Scientist: The target is a DNA alkylation repair protein from Anoxynatronum, with this sequence: MGKKILRCTIVPAEISLPSDILEIADILLMDQDDLVRKGYGWMLKAASEAHQQEIHDYVMKRKTEMPRTSLRYAIEKMPKELKAAAMEK

The starting design is a 69-residue minibinder: PSAKEKLQKIYDKAMKKVKNPEIRKRAEKAHKKRMELAEKVPKSKALELVQNGIMQEALEEDRKLREQQ

The two are predicted to dock like this:
């Protein structure tokens, strides 16, 4: 793959059903390892490309428990209105 | 390929490039946890995404430390 080939975007719709994503996030939610926190934040971010509202709802439900690092990763691609809501305590 | 095989491939590929010993130790610990999880929970695509995220962050931290030198 050359540097100019990235026009072909794999559609995130193949990312597993939101329930699978959210189950794994719940399992990892309180992991203290920073790499794990960033990792599942990346997972949520990837899923949000096809399931934005479902991921946002999850973040809103868990935001008092979720490490801020994971939360910021998860909402990175969301519109700023949704980001602002998630970042509120 | 099994979920564990996919996770191992992602890990092995990234670890060829990670140099910093502390980052390697953290990545190894995280990898062992993911392998154990893959045995209990058949969510292979979600686990692949987590593993990719973990290893990309390890590579980024490793790169940043090299740039500080």

How does it sit on the target?

Colleague: Mostly along its third helix. There, binder Ala46, Leu47, Leu49, Val50, Ile54 and Ala58 cover a hydrophobic surface that includes target Ile24, Leu28, Leu35 and Met43, while binder Glu57 and Glu61 pair with target Lys38. The second helix adds contacts, and binder Lys43, in a loop, forms salt bridges with target Asp20 and Glu23. All structures here are computed, and each effect comes from comparing predicted interfaces, not from measurement.

Scientist: Taking that as the working design, is binding gained or reduced with the binder mutation A58D?

Colleague: Greatly reduced, the prediction says. Binder Ala58 rests against target Leu35, and with aspartate the binder cannot be placed reliably. Pressing a charge against a hydrophobic side chain is probably too costly.

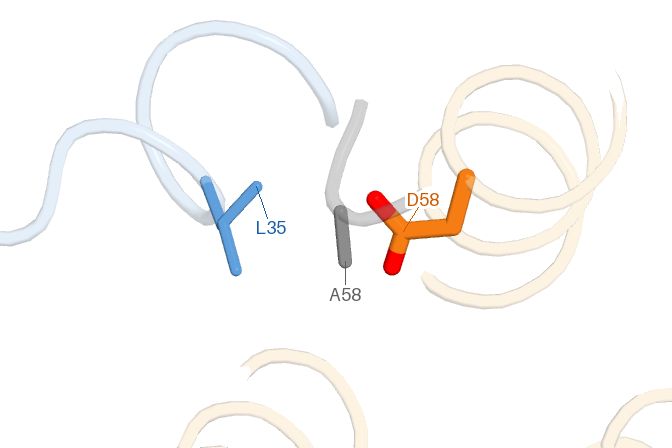
A58D beside target Leu35, with the old side chain gray, the new one orange and target residues blue. In every panel, a dashed line is a polar contact in that particular model; only those that persist from model to model count as bonds in the text.

Scientist: Does A46N improve binding to the target?

Colleague: No, it makes predicted binding far worse. Binder Ala46 nestles against target Ile21 and Ile24. Asparagine keeps Ile21 but leaves Ile24 and hydrogen-bonds to target Asp20, as does binder Ser44. Meanwhile, binder Lys43 loses its salt bridges. The new hydrogen bonds seem a poor exchange for what the small residue allows.

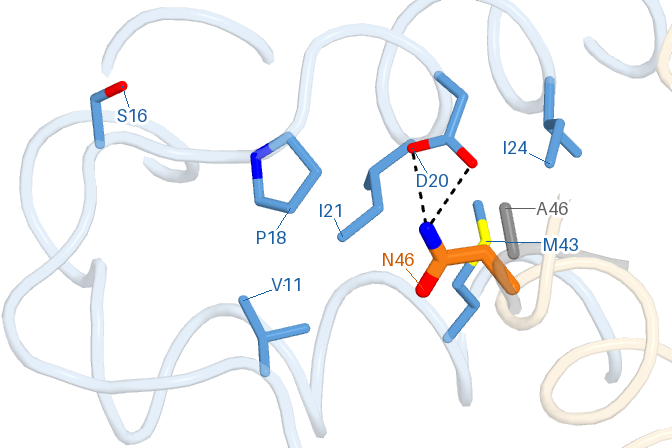
A46N with target Asp20, Ile21 and Ile24 among its neighbours.

Scientist: I'm curious whether I54P leaves the target bound more firmly than the working design does.

Colleague: No, much less firmly, as modelled. Binder Ile54 lies against target Leu35 and Val36, and the proline variant has no dependable placement. Proline offers less hydrophobic surface and lacks the backbone hydrogen a helix needs, so it may distort the third helix.

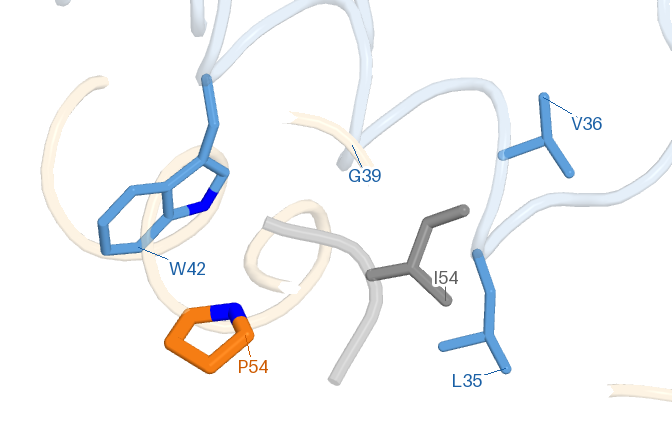
I54P laid onto the earlier design's pose, near target Leu35 and Val36.

Scientist: Could you say whether the binder attaches better after A27Y?

Colleague: No, it is expected to attach far less well. Binder Ala27, on the second helix, only grazes target Leu35, and with tyrosine the arrangement of the complex becomes uncertain. There may be no room for an aromatic ring.

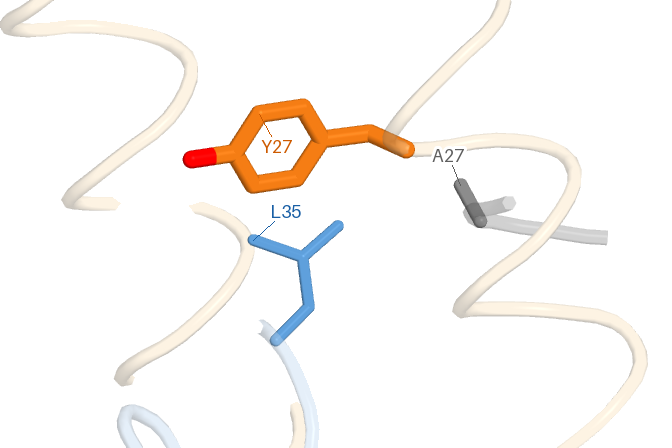
A27Y beside target Leu35.

Scientist: Is binding gained or reduced with V50I?

Colleague: Sharply reduced, by prediction. Binder Val50 fits among target Leu28, Tyr40 and Met43. Isoleucine is only one carbon larger, yet no convincing complex emerges, which suggests a tightly fitted site.

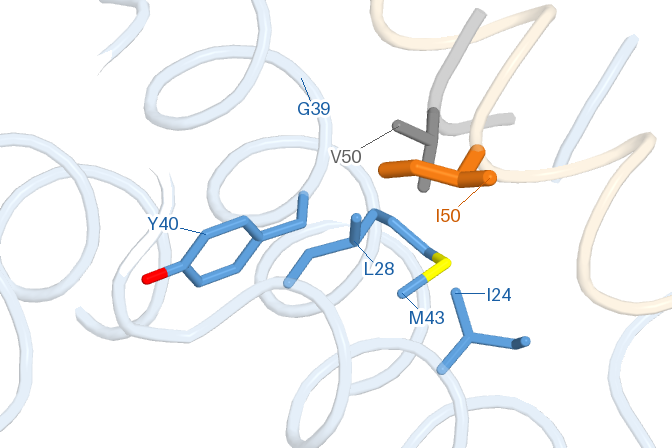
V50I among target Leu28, Tyr40 and Met43.

Scientist: Does V50L improve binding?

Colleague: No, computed binding is worse, though the drop is smaller. Leucine keeps target Leu28 and Tyr40 but trades Met43 for Gly39. Binder Ala46 also loses target Ile24, and binder Gln56 loses target Trp42. Both replacements may be too big, with leucine's different branching easier to accommodate.

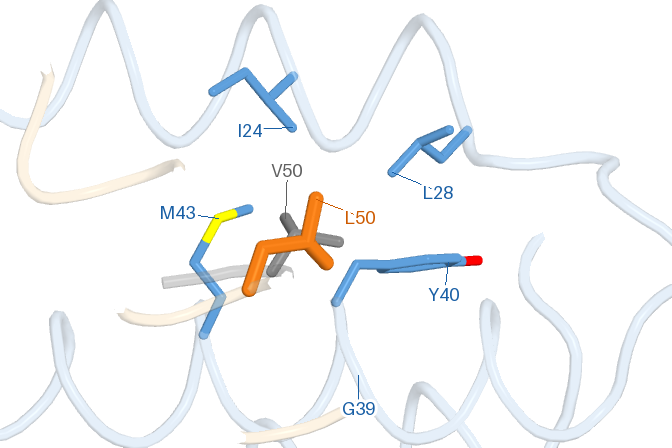
V50L among target Leu28, Gly39, Tyr40 and Met43.

Scientist: Does E57D leave the target bound more firmly?

Colleague: No, far less firmly in the prediction. Binder Glu57 forms a salt bridge with target Lys38 and hydrogen bonds with target Trp42 and Tyr73. Aspartate keeps the charge but gives no trustworthy pose, so glutamate's extra reach probably matters.

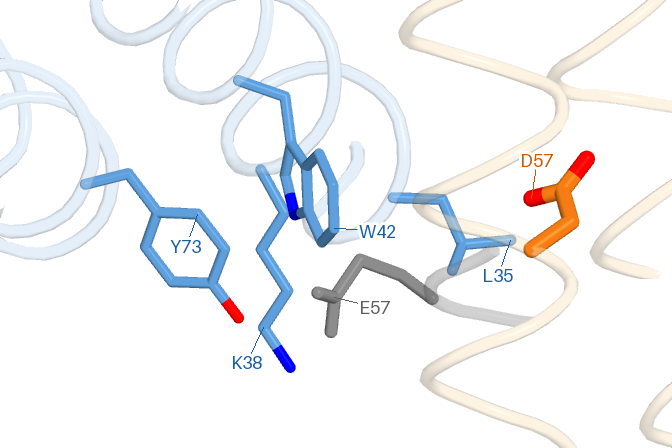
E57D laid onto the earlier design's pose, near target Lys38, Trp42 and Tyr73.

Scientist: After L37G, does the binder attach better than before?

Colleague: No, modelled attachment is much poorer. Binder Leu37, on the second helix, covers target Ile27, while glycine makes no lasting contact. Binder Val41 also replaces binder Lys43 against target Ile24. Lost packing and a more flexible helix could both contribute.

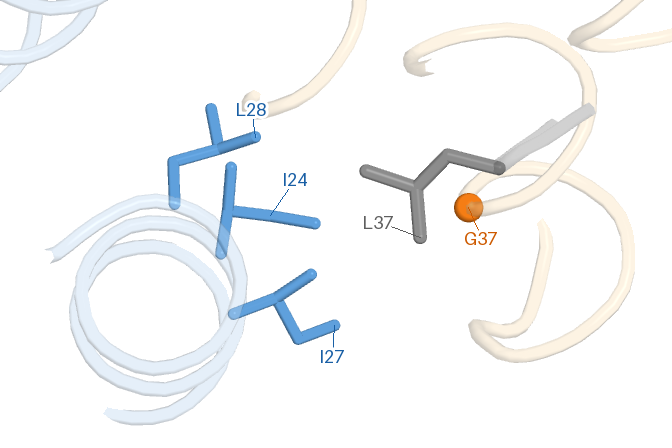
L37G near target Ile24, Ile27 and Leu28.

Scientist: Is binding gained or reduced with E61P?

Colleague: Predicted binding is heavily reduced. Binder Glu61 pairs with target Lys38, though it also sits near the like charge of target Asp34. With proline, the binder's position is unresolved. Any relief from repulsion is presumably outweighed by losing the salt bridge and straining the helix.

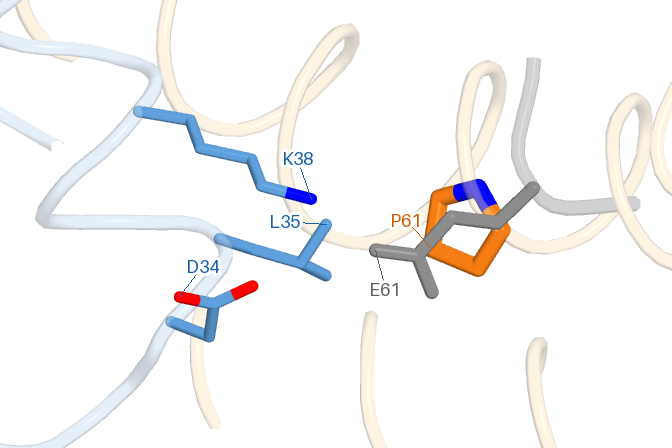
E61P laid onto the earlier design's pose, near target Asp34, Leu35 and Lys38.

Scientist: Does R26K improve binding to the target?

Colleague: No, it is predicted to make binding worse. Lysine touches target Leu35 from the second helix, as binder Arg26 does, while binder Gln56 loses target Trp42. The local contacts don't explain the decline. The starting sequence remains the working design.

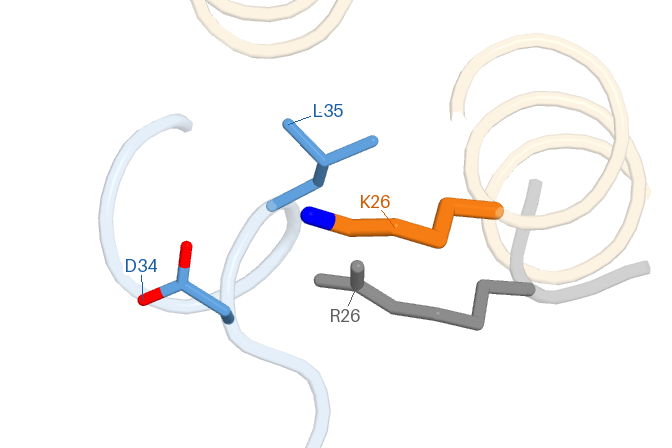
R26K beside target Asp34 and Leu35.

Scientist: I'm curious whether K17D leaves the target bound more firmly.

Colleague: Yes, more firmly, as computed, so it enters the working design. Neither side chain makes a stable target contact from this first-helix position. Elsewhere, binder Lys45 gains target Ile10, binder Val50 shifts from target Leu28 to Gly39, and binder Gln56 leaves target Trp42. These shifts offer no clear cause, though a negative charge may suit the target's lysine-rich N-terminal stretch.

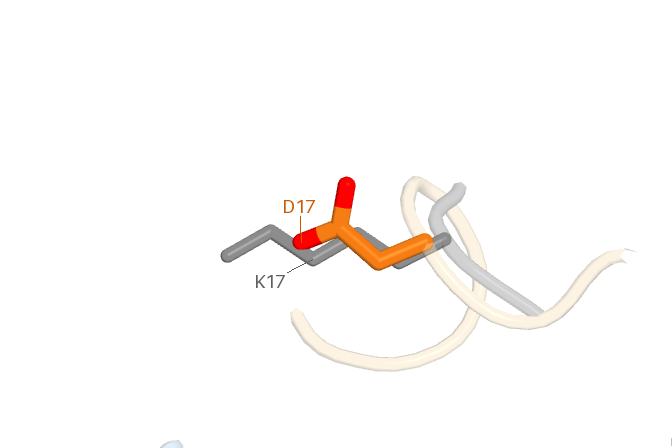
K17D, with no target residue close enough to be drawn.

Scientist: With K17D in place, does the binder attach better after K13E?

Colleague: No, it should attach about as before, by prediction. Neither binder Lys13 nor the glutamate holds a consistent target contact in this comparison. Reversing a charge on the first helix is apparently not enough in itself, and the lysine stays.

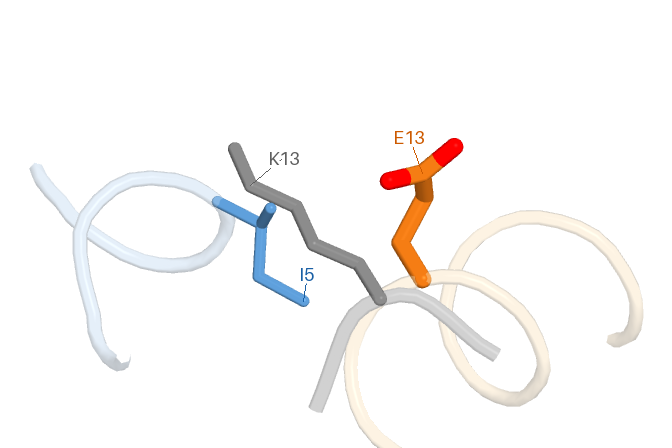
K13E near target Ile5.

Scientist: Is binding gained or reduced with L47I?

Colleague: Neither; modelled binding is essentially unchanged. Binder Leu47 touches target Ile24, and isoleucine lets go. Target Asp20 exchanges its salt bridge with binder Lys43 for hydrogen bonds to binder Ser44 and the backbone of binder Lys45 and Ala46, while binder Ala14 loses target Leu6. Gains and losses may cancel, and the leucine stays.

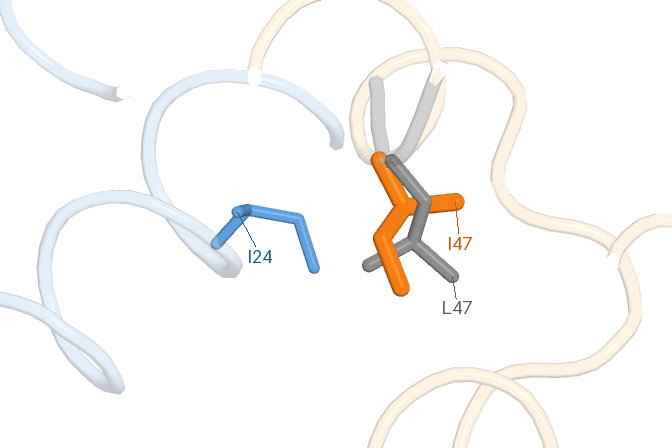
L47I beside target Ile24.

Scientist: Does N52K improve binding?

Colleague: No, it's predicted to be roughly neutral, and isn't kept. Binder Asn52, on the third helix, lies against target Cys8 and Trp42, whereas lysine settles on nothing. Other contacts with target Leu6 and Ile10 go too, while binder Val50 regains target Leu28. Why those losses cost so little is unclear.

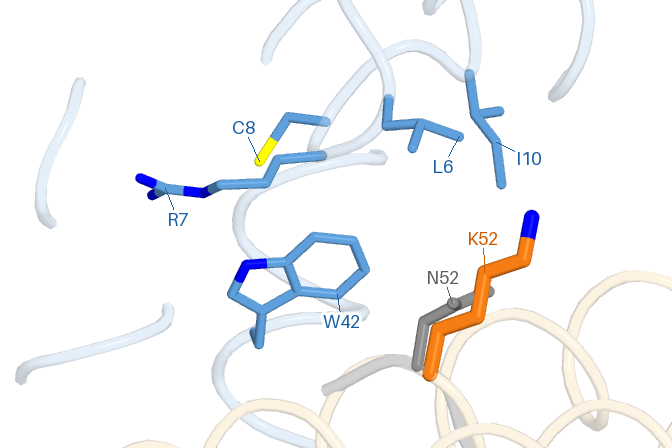
N52K near target Cys8, Ile10 and Trp42.

Scientist: Does K45E leave the target bound more firmly than the working design does?

Colleague: Yes, far more firmly in the prediction. Binder Lys45, near the start of the third helix, touches target Ile10. Glutamate keeps that contact, adds target Ile15 and hydrogen-bonds to the backbone of target Leu17. Binder Val50 also returns from target Gly39 to Leu28. Unlike lysine, a carboxylate can accept a hydrogen bond from a backbone amide, which plausibly secures this target loop. The working design becomes K17D/K45E.

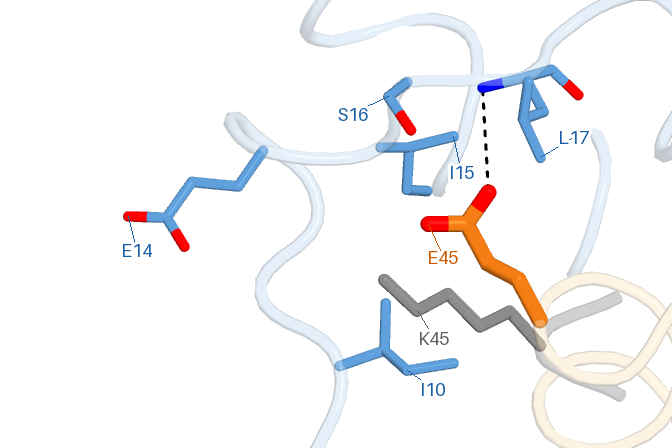
K45E beside target Ile10, Ile15 and Leu17.

Scientist: Could you say whether the binder attaches better after S44E?

Colleague: No, expected attachment is about the same, so serine stays. Neither binder Ser44 nor its replacement engages the target steadily, despite being next to position 45. That suggests the previous step's benefit depends on where the glutamate sits, beyond its charge.

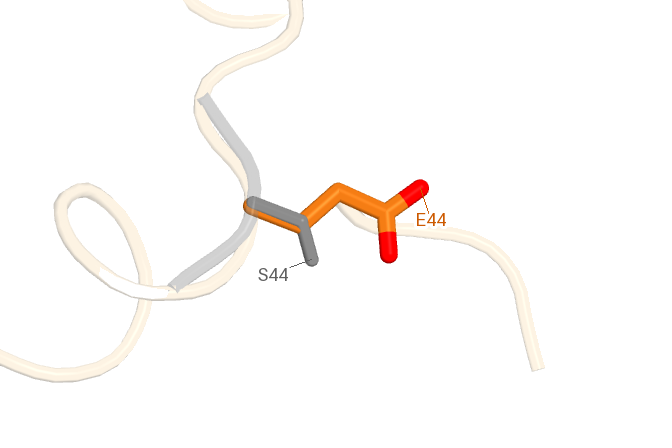
S44E, with no target residue near enough to be shown.

Scientist: Is binding gained or reduced with G53M?

Colleague: Neither; the computed result is about level. Binder Gly53, midway along the third helix, just brushes target Gly39 and Trp42. Methionine lies against both and target Met43, and binder Gln56 and Glu57 gain packing against that tryptophan. However, binder Glu45 loses target Ile15 and binder Leu49 loses target Ile10. Filling one space seems to loosen another, and glycine stays.

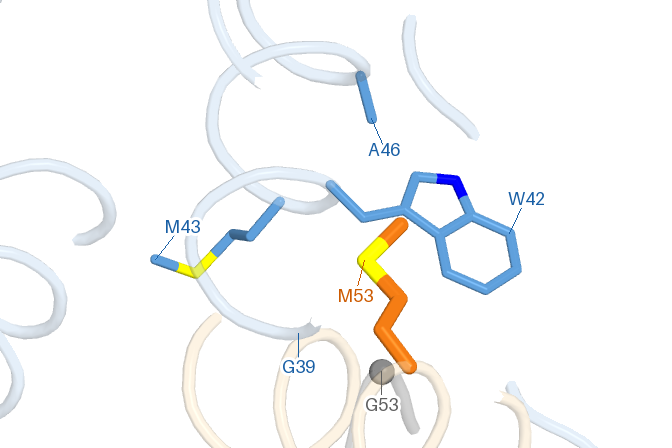
G53M among target Gly39, Trp42 and Met43.

Scientist: Does R63E improve binding to the target?

Colleague: No, it's roughly neutral as modelled, and isn't carried forward. Binder Arg63, late in the third helix, skims target Gly2, and glutamate skims target Lys4 instead. Both contacts are probably too marginal to matter.

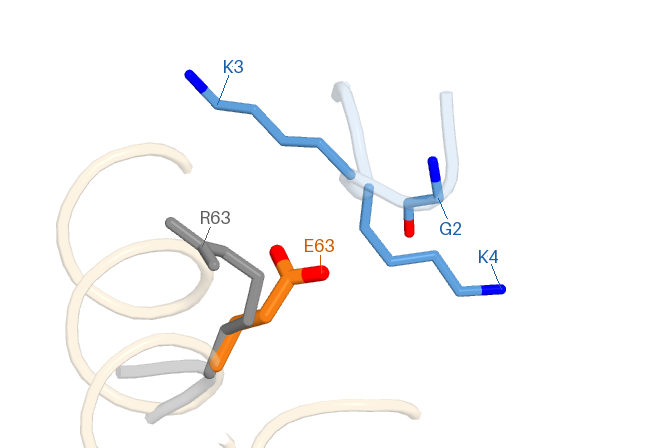
R63E near target Gly2, Lys3 and Lys4.

Scientist: Which design comes out best overall?

Colleague: K17D/K45E, which is predicted to bind far better than the start: PSAKEKLQKIYDKAMKDVKNPEIRKRAEKAHKKRMELAEKVPKSEALELVQNGIMQEALEEDRKLREQQ

Its interface is modelled with confidence. In this complex, binder Asp17 forms a salt bridge with target Lys4, although that contact is not evident at the step that introduces it.

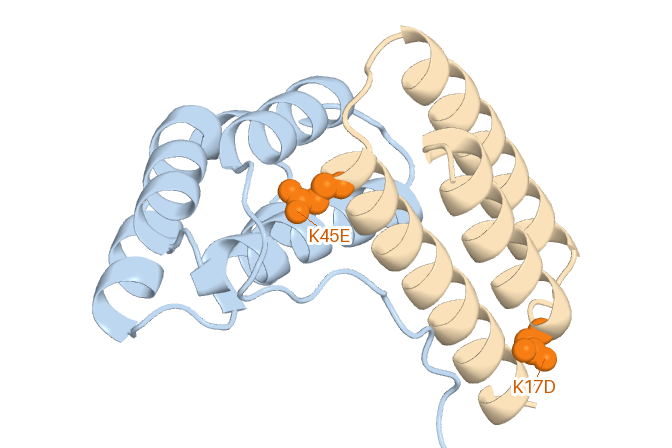
The whole final complex, with the target pale blue, the binder pale orange and the K17D/K45E side chains as orange spheres.

Scientist: So what does this target want from a binder?

Colleague: The predictions favor a closely fitted hydrophobic face: binder Ala46 and Ala58 kept small, valine at 50, Ile54 against target Leu35 and Val36, and Leu37 over target Ile27. Around it, they favor binder glutamates at 45, for the backbone of target Leu17, and at 57 and 61, for target Lys38, along with aspartate at 17 and arginine over lysine at 26. Binder positions 13, 44, 47, 52, 53 and 63 tolerate the mutations tried without clear benefit.

They disfavor extra bulk at binder positions 27 and 50, larger polar side chains at 46 and 58, a shorter acid at 57, glycine at 37, and proline within the third helix.